User: The target is an acyl carrier protein from Actinomycetes, possibly a single domain of it.

Target sequence: MSEEQWSAAFREILIRHLPMAEAMVEPDAALAGLGLDSLGTVNLVLELEDSLGVSIPDELLVRETFLSAATLWTAVSGLLMEPGHT

Starting nanobody, numbered sequentially along the chain: QVQLQESGGGLVQAGGSLRLSCAASGGISSIFIMAWFRQAPGKAREFAAGINDKLGLTDYEDSVKGRFTISRDNAKNTMYLQMNSLKPEDTAVYYCAALDLNLLRRLGTGVSFGYWGKGTQVTVSS

Predicted structure:
């Protein structure tokens, strides 16, 4: 899967877990302000891991990672660039 | 290995308040969410409130929004549920529950809570 395909897949997954989001999510918009809540983060993490073939380590499961689409993508994209990823 | 113990239940008149506590012990480092569920007589156990303190996120069932507040004291490994403006329909056994994300990853079952307390009775009289 190319980097461009993962970016599109990431955005599609993210918007499904943001009940207050419309067609587009601004990179800096607060995810909590778009309806991400405690239970929603579980479903989001599991779908990201399953669909993108990554494992998000505990050190990335912190407030700063889940502030916005941009911060979450930075964490996920770093994992996608690791050797052996599919 | 994770043990959860509720306290703070009791009898209260409608309009009153109670604060429930849930003390967690054991292998708690992998707990991603702590939550309160409740089970009214003759009904299924239902989610009431949840907290992911590391992410700073909370979640509430619609019927308790604005009346219940969930919080956590990490120094004591204790979760709280402040229940205000109580109604007779809030009468239930309230259960503390915990979600271990690593367990869910291994099981592949989606959102499920693997650890439960024994429950504490809350009774709201009219």
């Amino acid at each position: 899967m190319s980097e461009e395909q993962w970016s599109a897949a990431f955005r599609e997954i993210l918007i499904r877990h943001l009940p207050m989001a419309e067609a587009m999510v601004e990179p800096d918009a607060a995810l909590a302000g778009l309806g991400l809540d405690s239970l929603g983060t579980v479903n989001l993490v599991l779908e990201l891991e399953d669909s993108l073939g990554v494992s998000i380590p505990d050190e990335l499961l912190v407030r700063e990672t889940f502030l916005s689409a941009a911060t979450l993508w930075t964490a996920v994209s770093g994992l996608l660039m690791e050797p052996g990823h599919t | 290995q994770v043990q959860l113990q509720e306290s703070g239940g009791g009898l209260v008149q409608a309009g009153g308040s109670l604060r429930l506590s849930c003390a967690a012990s054991g292998g708690i480092s992998s707990i991603f969410i702590m939550a309160w569920f409740r089970q009214a007589p003759g009904k299924a156990r239902e989610f009431a409130a949840g907290i992911n303190d590391k992410l700073g996120l909370t979640d509430y069932e619609d019927s308790v929004k604005g009346r219940f507040t969930i919080s956590r004291d990490n120094a004591k490994n204790t979760m709280y549920l402040q229940m205000n403006s109580l109604k007779p329909e809030d009468t239930a056994v309230y259960y503390c529950a915990a979600l271990d994300l690593n367990l869910l990853r291994r099981l592949g079952t989606g959102v499920s809570f693997g650890y439960w307390g024994k429950g504490t009775q809350v009774t709201v009289s009219s």

Reply: All structures and outcomes here come from computation, and none is an experimental measurement.

User: What happens when the nanobody takes G56Y and F113L together?

Reply: Predicted affinity falls sharply, so the starting design stays. In CDR2, Y56 leans against the target's R63, which glycine only grazed. In CDR3, however, L113 loses the phenylalanine's contact with target L39, and the binder's L55 and V111 let go of target L61 and V42, respectively. This pair alone cannot show which mutation is responsible.

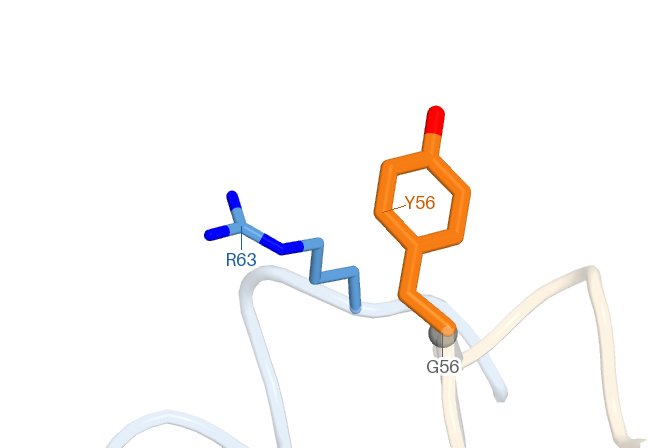
G56Y beside target R63, with the old side chain in gray, the new one in orange and target residues in blue. Dashes in these pictures mark polar contacts in a single prediction; some don't hold up in repeat predictions, and the text doesn't count them.

User: How about D53W with L55V, both in CDR2?

Reply: Predicted binding is stronger, making this the best design so far, and both mutations carry forward. Neither aspartate nor tryptophan at 53 has a lasting contact with the target. V55 keeps target V62 and F66 but gives up the leucine's reach to T41 and L61.

Nearby, the binder's N52 gains a hydrogen bond to target T41 and its L57 meets target A32, while a few contacts go, including binder K54's backbone hydrogen bond with target R63. The loop may settle more comfortably, but neither mutation can take the credit alone.

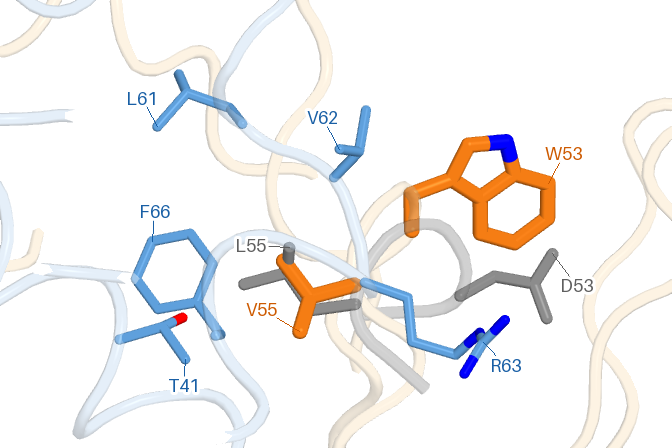
L55V and D53W, with target T41, L61, V62, R63 and F66.

User: What if that valine becomes glycine, V55G?

Reply: The candidate comes out far behind in the prediction and is dropped. Valine rested on the target's V62 and F66, and glycine has no side chain to cover these hydrophobic residues. No reliable binding position emerges, so new contacts cannot be described.

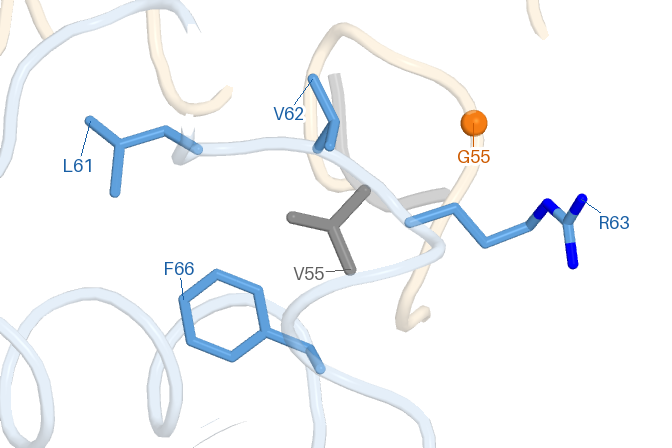
V55G laid onto the earlier design's pose, with target L61, V62, R63 and F66.

User: And V111H in CDR3?

Reply: Predicted affinity is essentially unchanged, and valine stays. Histidine trades contact with target V42 for contact with L39 and a hydrogen bond to N43. The polar gain plausibly just offsets the hydrophobic loss.

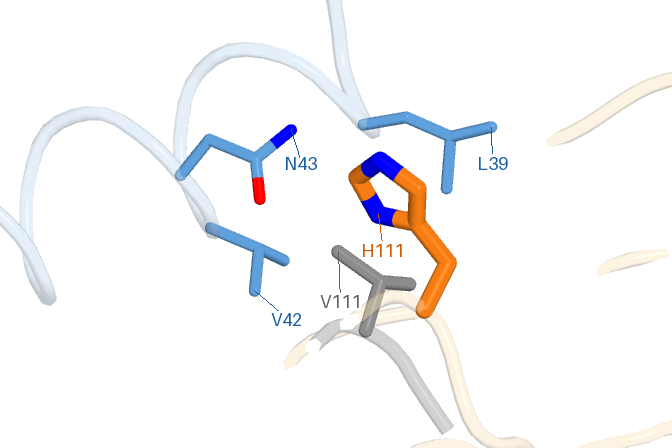
V111H with target L39, V42 and N43.

User: What do D59M in CDR2 and L101Y in CDR3 do?

Reply: They make predicted binding much weaker, and neither is kept. M59 removes a negative charge near target D37 and touches L39 in place of S38. Y101 leaves target L46 for L61 and a hydrogen bond to the I56 backbone. The binder shifts, and its F32, L57 and L99 lose target L61, A32 and V42, respectively. The new contacts apparently fail to pay for that rearrangement.

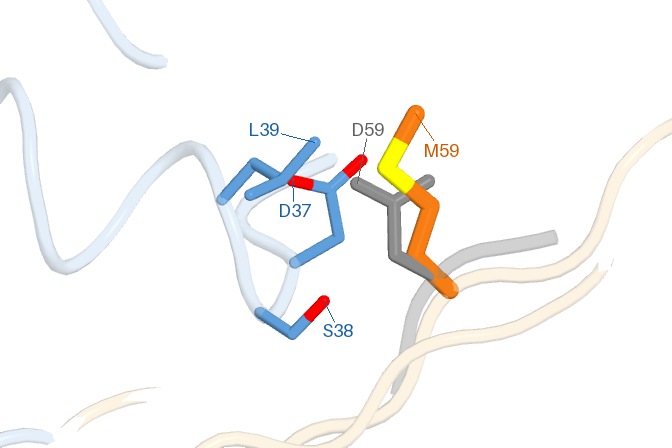
D59M with target D37, S38 and L39.

User: How does L57M with T58G fare in CDR2?

Reply: It comes out behind the best design so far in the prediction. Methionine keeps the leucine's contacts with target A32, L36 and D37. G58 loses the threonine's backbone hydrogen bond with target S38 and only brushes D37. The binder's D59 picks up a hydrogen bond to S38, but its V55 loses target V62. Glycine may loosen the loop, though the two mutations are not separated here.

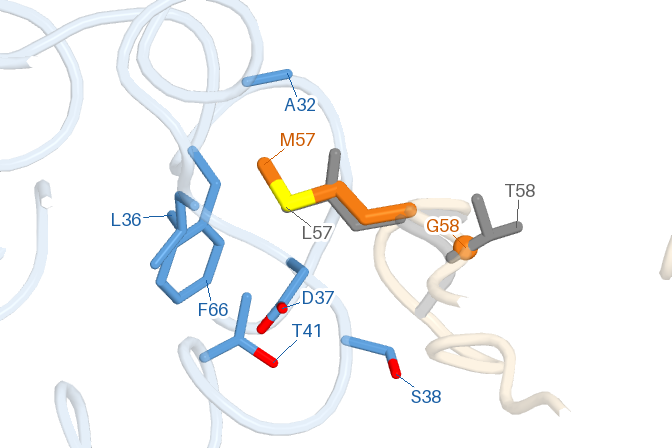
L57M and T58G, with target A32, L36, D37, S38, T41 and F66.

User: And L57W by itself?

Reply: Predicted affinity falls steeply, so leucine remains. Tryptophan keeps target L36, exchanges A32 and D37 for T41 and F66, and makes a backbone hydrogen bond to S38. The binder's D59 also bonds to S38, but framework residue F47 comes off target L39. The large ring probably disturbs the fit more than its new contacts help.

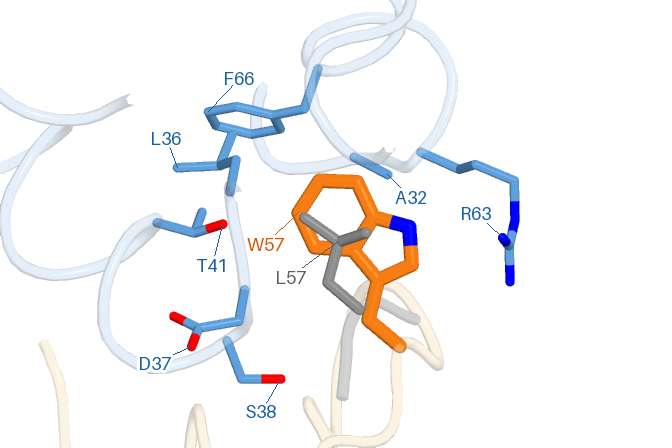
L57W with target A32, L36, D37, S38, T41, R63 and F66.

User: What about I51F in CDR2 with N102Y in CDR3?

Reply: Predicted binding is weaker, and the pair is set aside. Position 51 only skims target S38 with either side chain. Y102 lies against target D58 and hydrogen-bonds to it, where asparagine hardly reached. Meanwhile, the binder's V55 loses target V62, which may outweigh that gain.

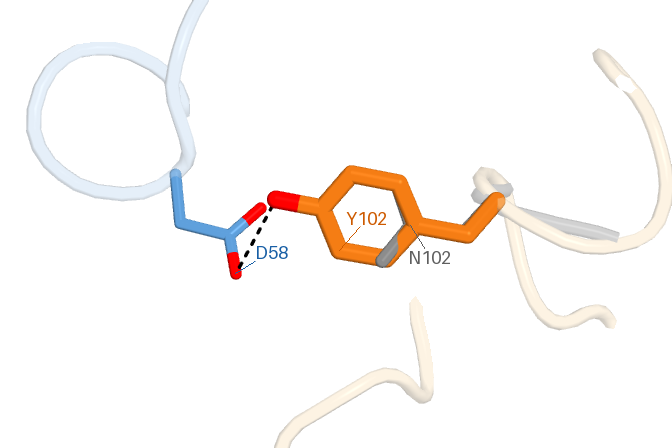
N102Y beside target D58.

User: What does L104V do in CDR3?

Reply: Predicted affinity rises, and L104V joins D53W and L55V in the best design so far. Leucine only grazed target V42 and L46, whereas valine sits against L46. The binder's V111 also adds target L39. The shorter, branched side chain seems to let CDR3 nestle against the hydrophobic face of this helix.

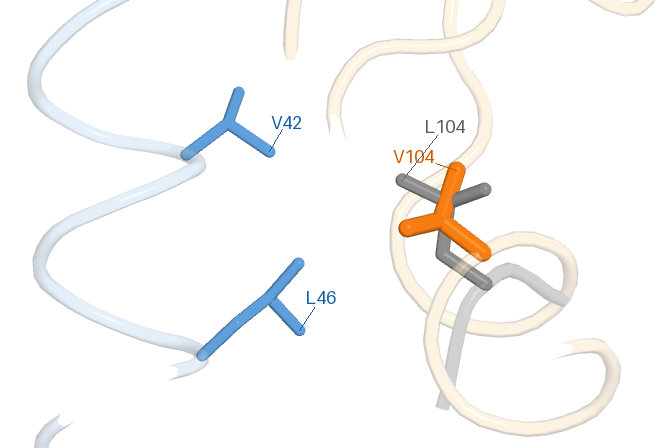
L104V with target V42 and L46.

User: Suppose CDR3 then takes R105I and F113W?

Reply: The prediction puts that candidate well behind, so both are discarded. Arginine formed a salt bridge with target E49 and a hydrogen bond to the I56 backbone. Isoleucine can make neither and touches L46 instead. W113 still contacts target L39, so the lost polar bonds are a likely cause, although tryptophan may contribute.

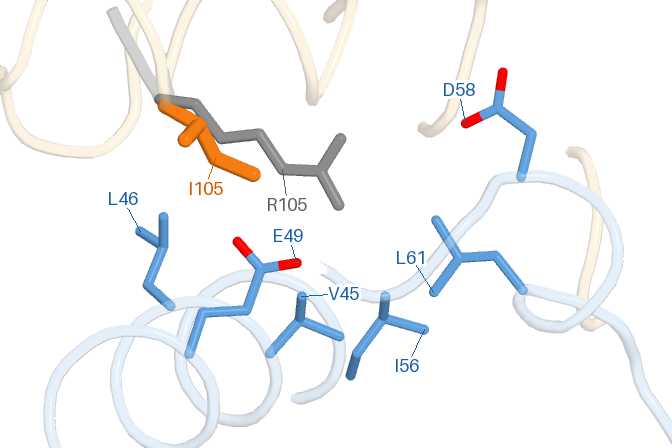
R105I with target V45, L46, E49, I56, D58 and L61.

User: How does D59A compare?

Reply: Predicted binding is about level, and the mutation is not adopted. Alanine still touches target D37, now without the like charge, and the binder's A59 and G50 both make backbone hydrogen bonds to target S38. The contacts do not explain why these changes bring no gain.

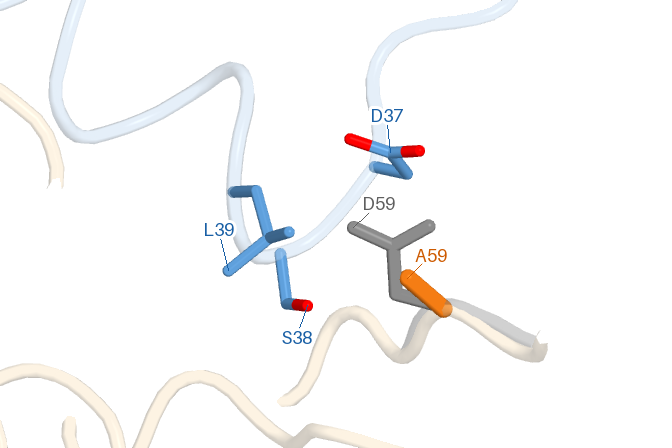
D59A with target D37, S38 and L39.

User: What about L57N together with L99E?

Reply: Predicted affinity falls a long way, and both leucines stay. L57 covered target A32, L36 and D37, while L99, in CDR3, rested on target V42. The candidate has no dependable modelled position on the target. Polar and charged groups probably suit these largely hydrophobic spots poorly, but their separate effects are unknown.

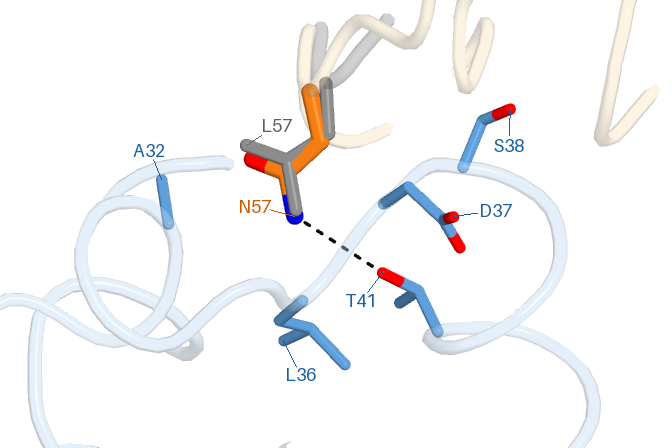
L57N with target A32, L36, D37, S38 and T41.

User: What does F113L do on its own?

Reply: Predicted binding is far weaker, so phenylalanine is retained. Leucine fails to hold target L39, and the binder's V111 loses both L39 and V42. A new hydrogen bond from binder D59 to the target's S38 backbone does not compensate. F113L could therefore account for much of the earlier drop alongside G56Y.

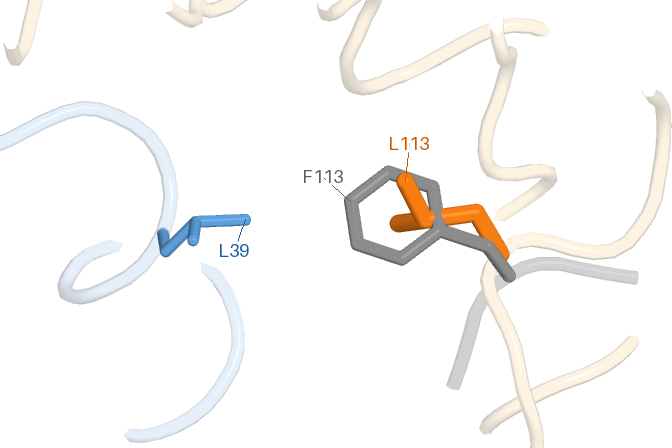
F113L beside target L39.

User: And I33F in CDR1?

Reply: This candidate comes out far behind in the prediction, leaving isoleucine in place. F33 keeps target S38 and V42 and adds L39, while binder L57 gains S38. But the binder's F47 and F113 both lose L39, suggesting that the new ring crowds out two useful partners.

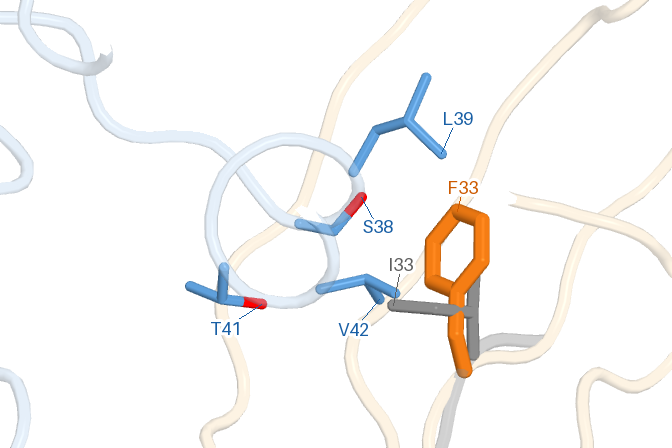
I33F with target S38, L39, T41 and V42.

User: How does F113V fare?

Reply: Predicted affinity falls heavily, and the mutation is rejected. Valine does not maintain contact with target L39. The binder's L99, V104 and V111 also lose target V42, L46 and L39, respectively, so the phenylalanine seems to brace much of CDR3.

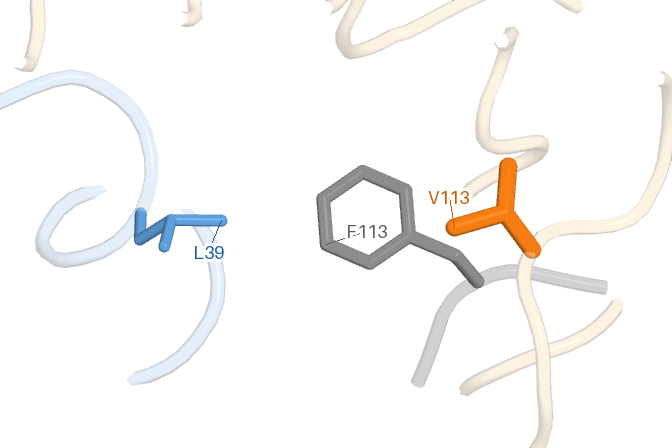
F113V beside target L39.

User: What does V55G do now that V104 is present?

Reply: Predicted binding is again much weaker, and valine stays. This time there is a modelled position, in which glycine merely brushes target L61, V62 and R63 and leaves F66. Binder D59 gains a hydrogen bond to the target's S38 backbone, but the V62 and F66 patch appears to need a hydrophobic side chain.

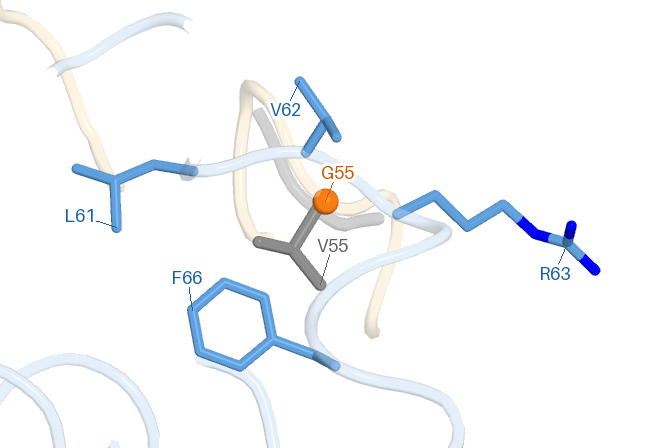
V55G with target L61, V62, R63 and F66.

User: And F113Y?

Reply: It comes out behind in the prediction and is not kept, though the drop is smaller than with leucine or valine. Tyrosine only grazes target L39. Keeping a ring may preserve some support for the loop, while the added hydroxyl may push it out of place.

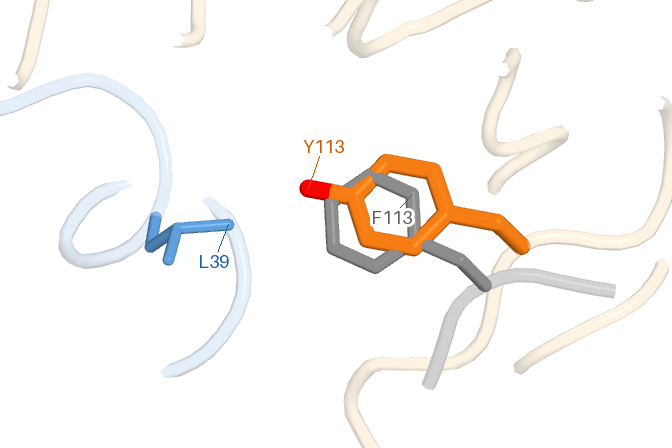
F113Y beside target L39.

User: What happens with L99G?

Reply: Predicted affinity falls markedly, so the best design so far stands. Glycine loses the leucine's contact with target V42, and binder F113 slips off target L39 as binder I33 gains it. The binder's N52 still touches target T41, but its hydrogen bond moves to the S38 backbone. Removing the side chain probably leaves a gap that unsettles its neighbors.

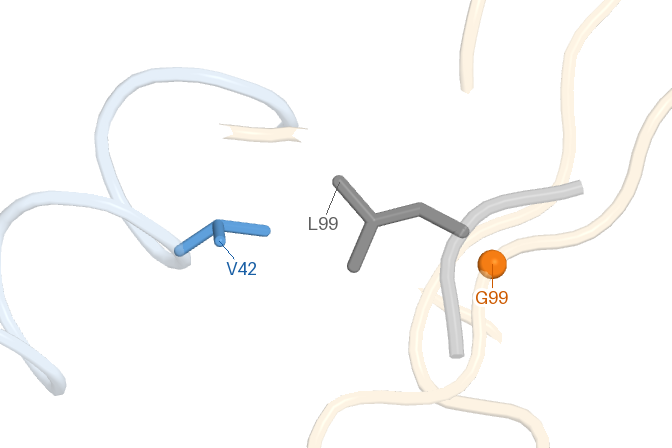
L99G beside target V42.

User: Which design is best overall?

Reply: The one carrying D53W, L55V and L104V. Its predicted binding is far stronger than the starting nanobody's, and its interface is modelled with confidence.

Final sequence: QVQLQESGGGLVQAGGSLRLSCAASGGISSIFIMAWFRQAPGKAREFAAGINWKVGLTDYEDSVKGRFTISRDNAKNTMYLQMNSLKPEDTAVYYCAALDLNLVRRLGTGVSFGYWGKGTQVTVSS

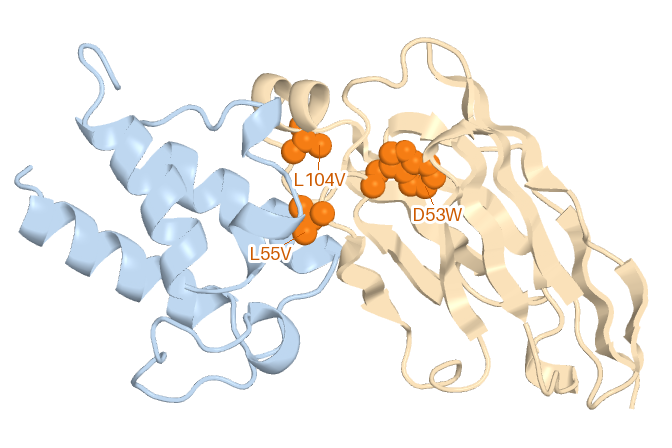
The whole final complex, with the target in pale blue, the binder in pale orange and side chains that differ from the start as orange spheres.

User: So what does this target want from a binder?

Reply: The predictions favor closely fitted hydrophobic cover for the target helix bearing L39, V42 and L46. The binder's F47, V111 and F113 meet L39, its F32, I33, L99 and V111 gather around V42, and its compact V104 meets L46. Phenylalanine does best among the residues tried at 113, and 99 appears to need a hydrophobic side chain.

In CDR2, the predictions favor a modest hydrophobic residue such as V55 against target V62 and F66, with L57 against target A32, L36 and D37. Polar links complete the modelled interface, from binder N52 to target T41 and from binder R105 to target E49 and the I56 backbone. There is some latitude for alanine at binder position 59 and histidine at 111.

The predictions disfavor glycine at binder positions 55 and 99, phenylalanine at 33 and tryptophan at 57. Paired mutations also argue, less firmly, against losing R105 or making 57 and 99 polar. Above all, they disfavor new contacts that come at the expense of the existing cover on target L39, V42 and V62.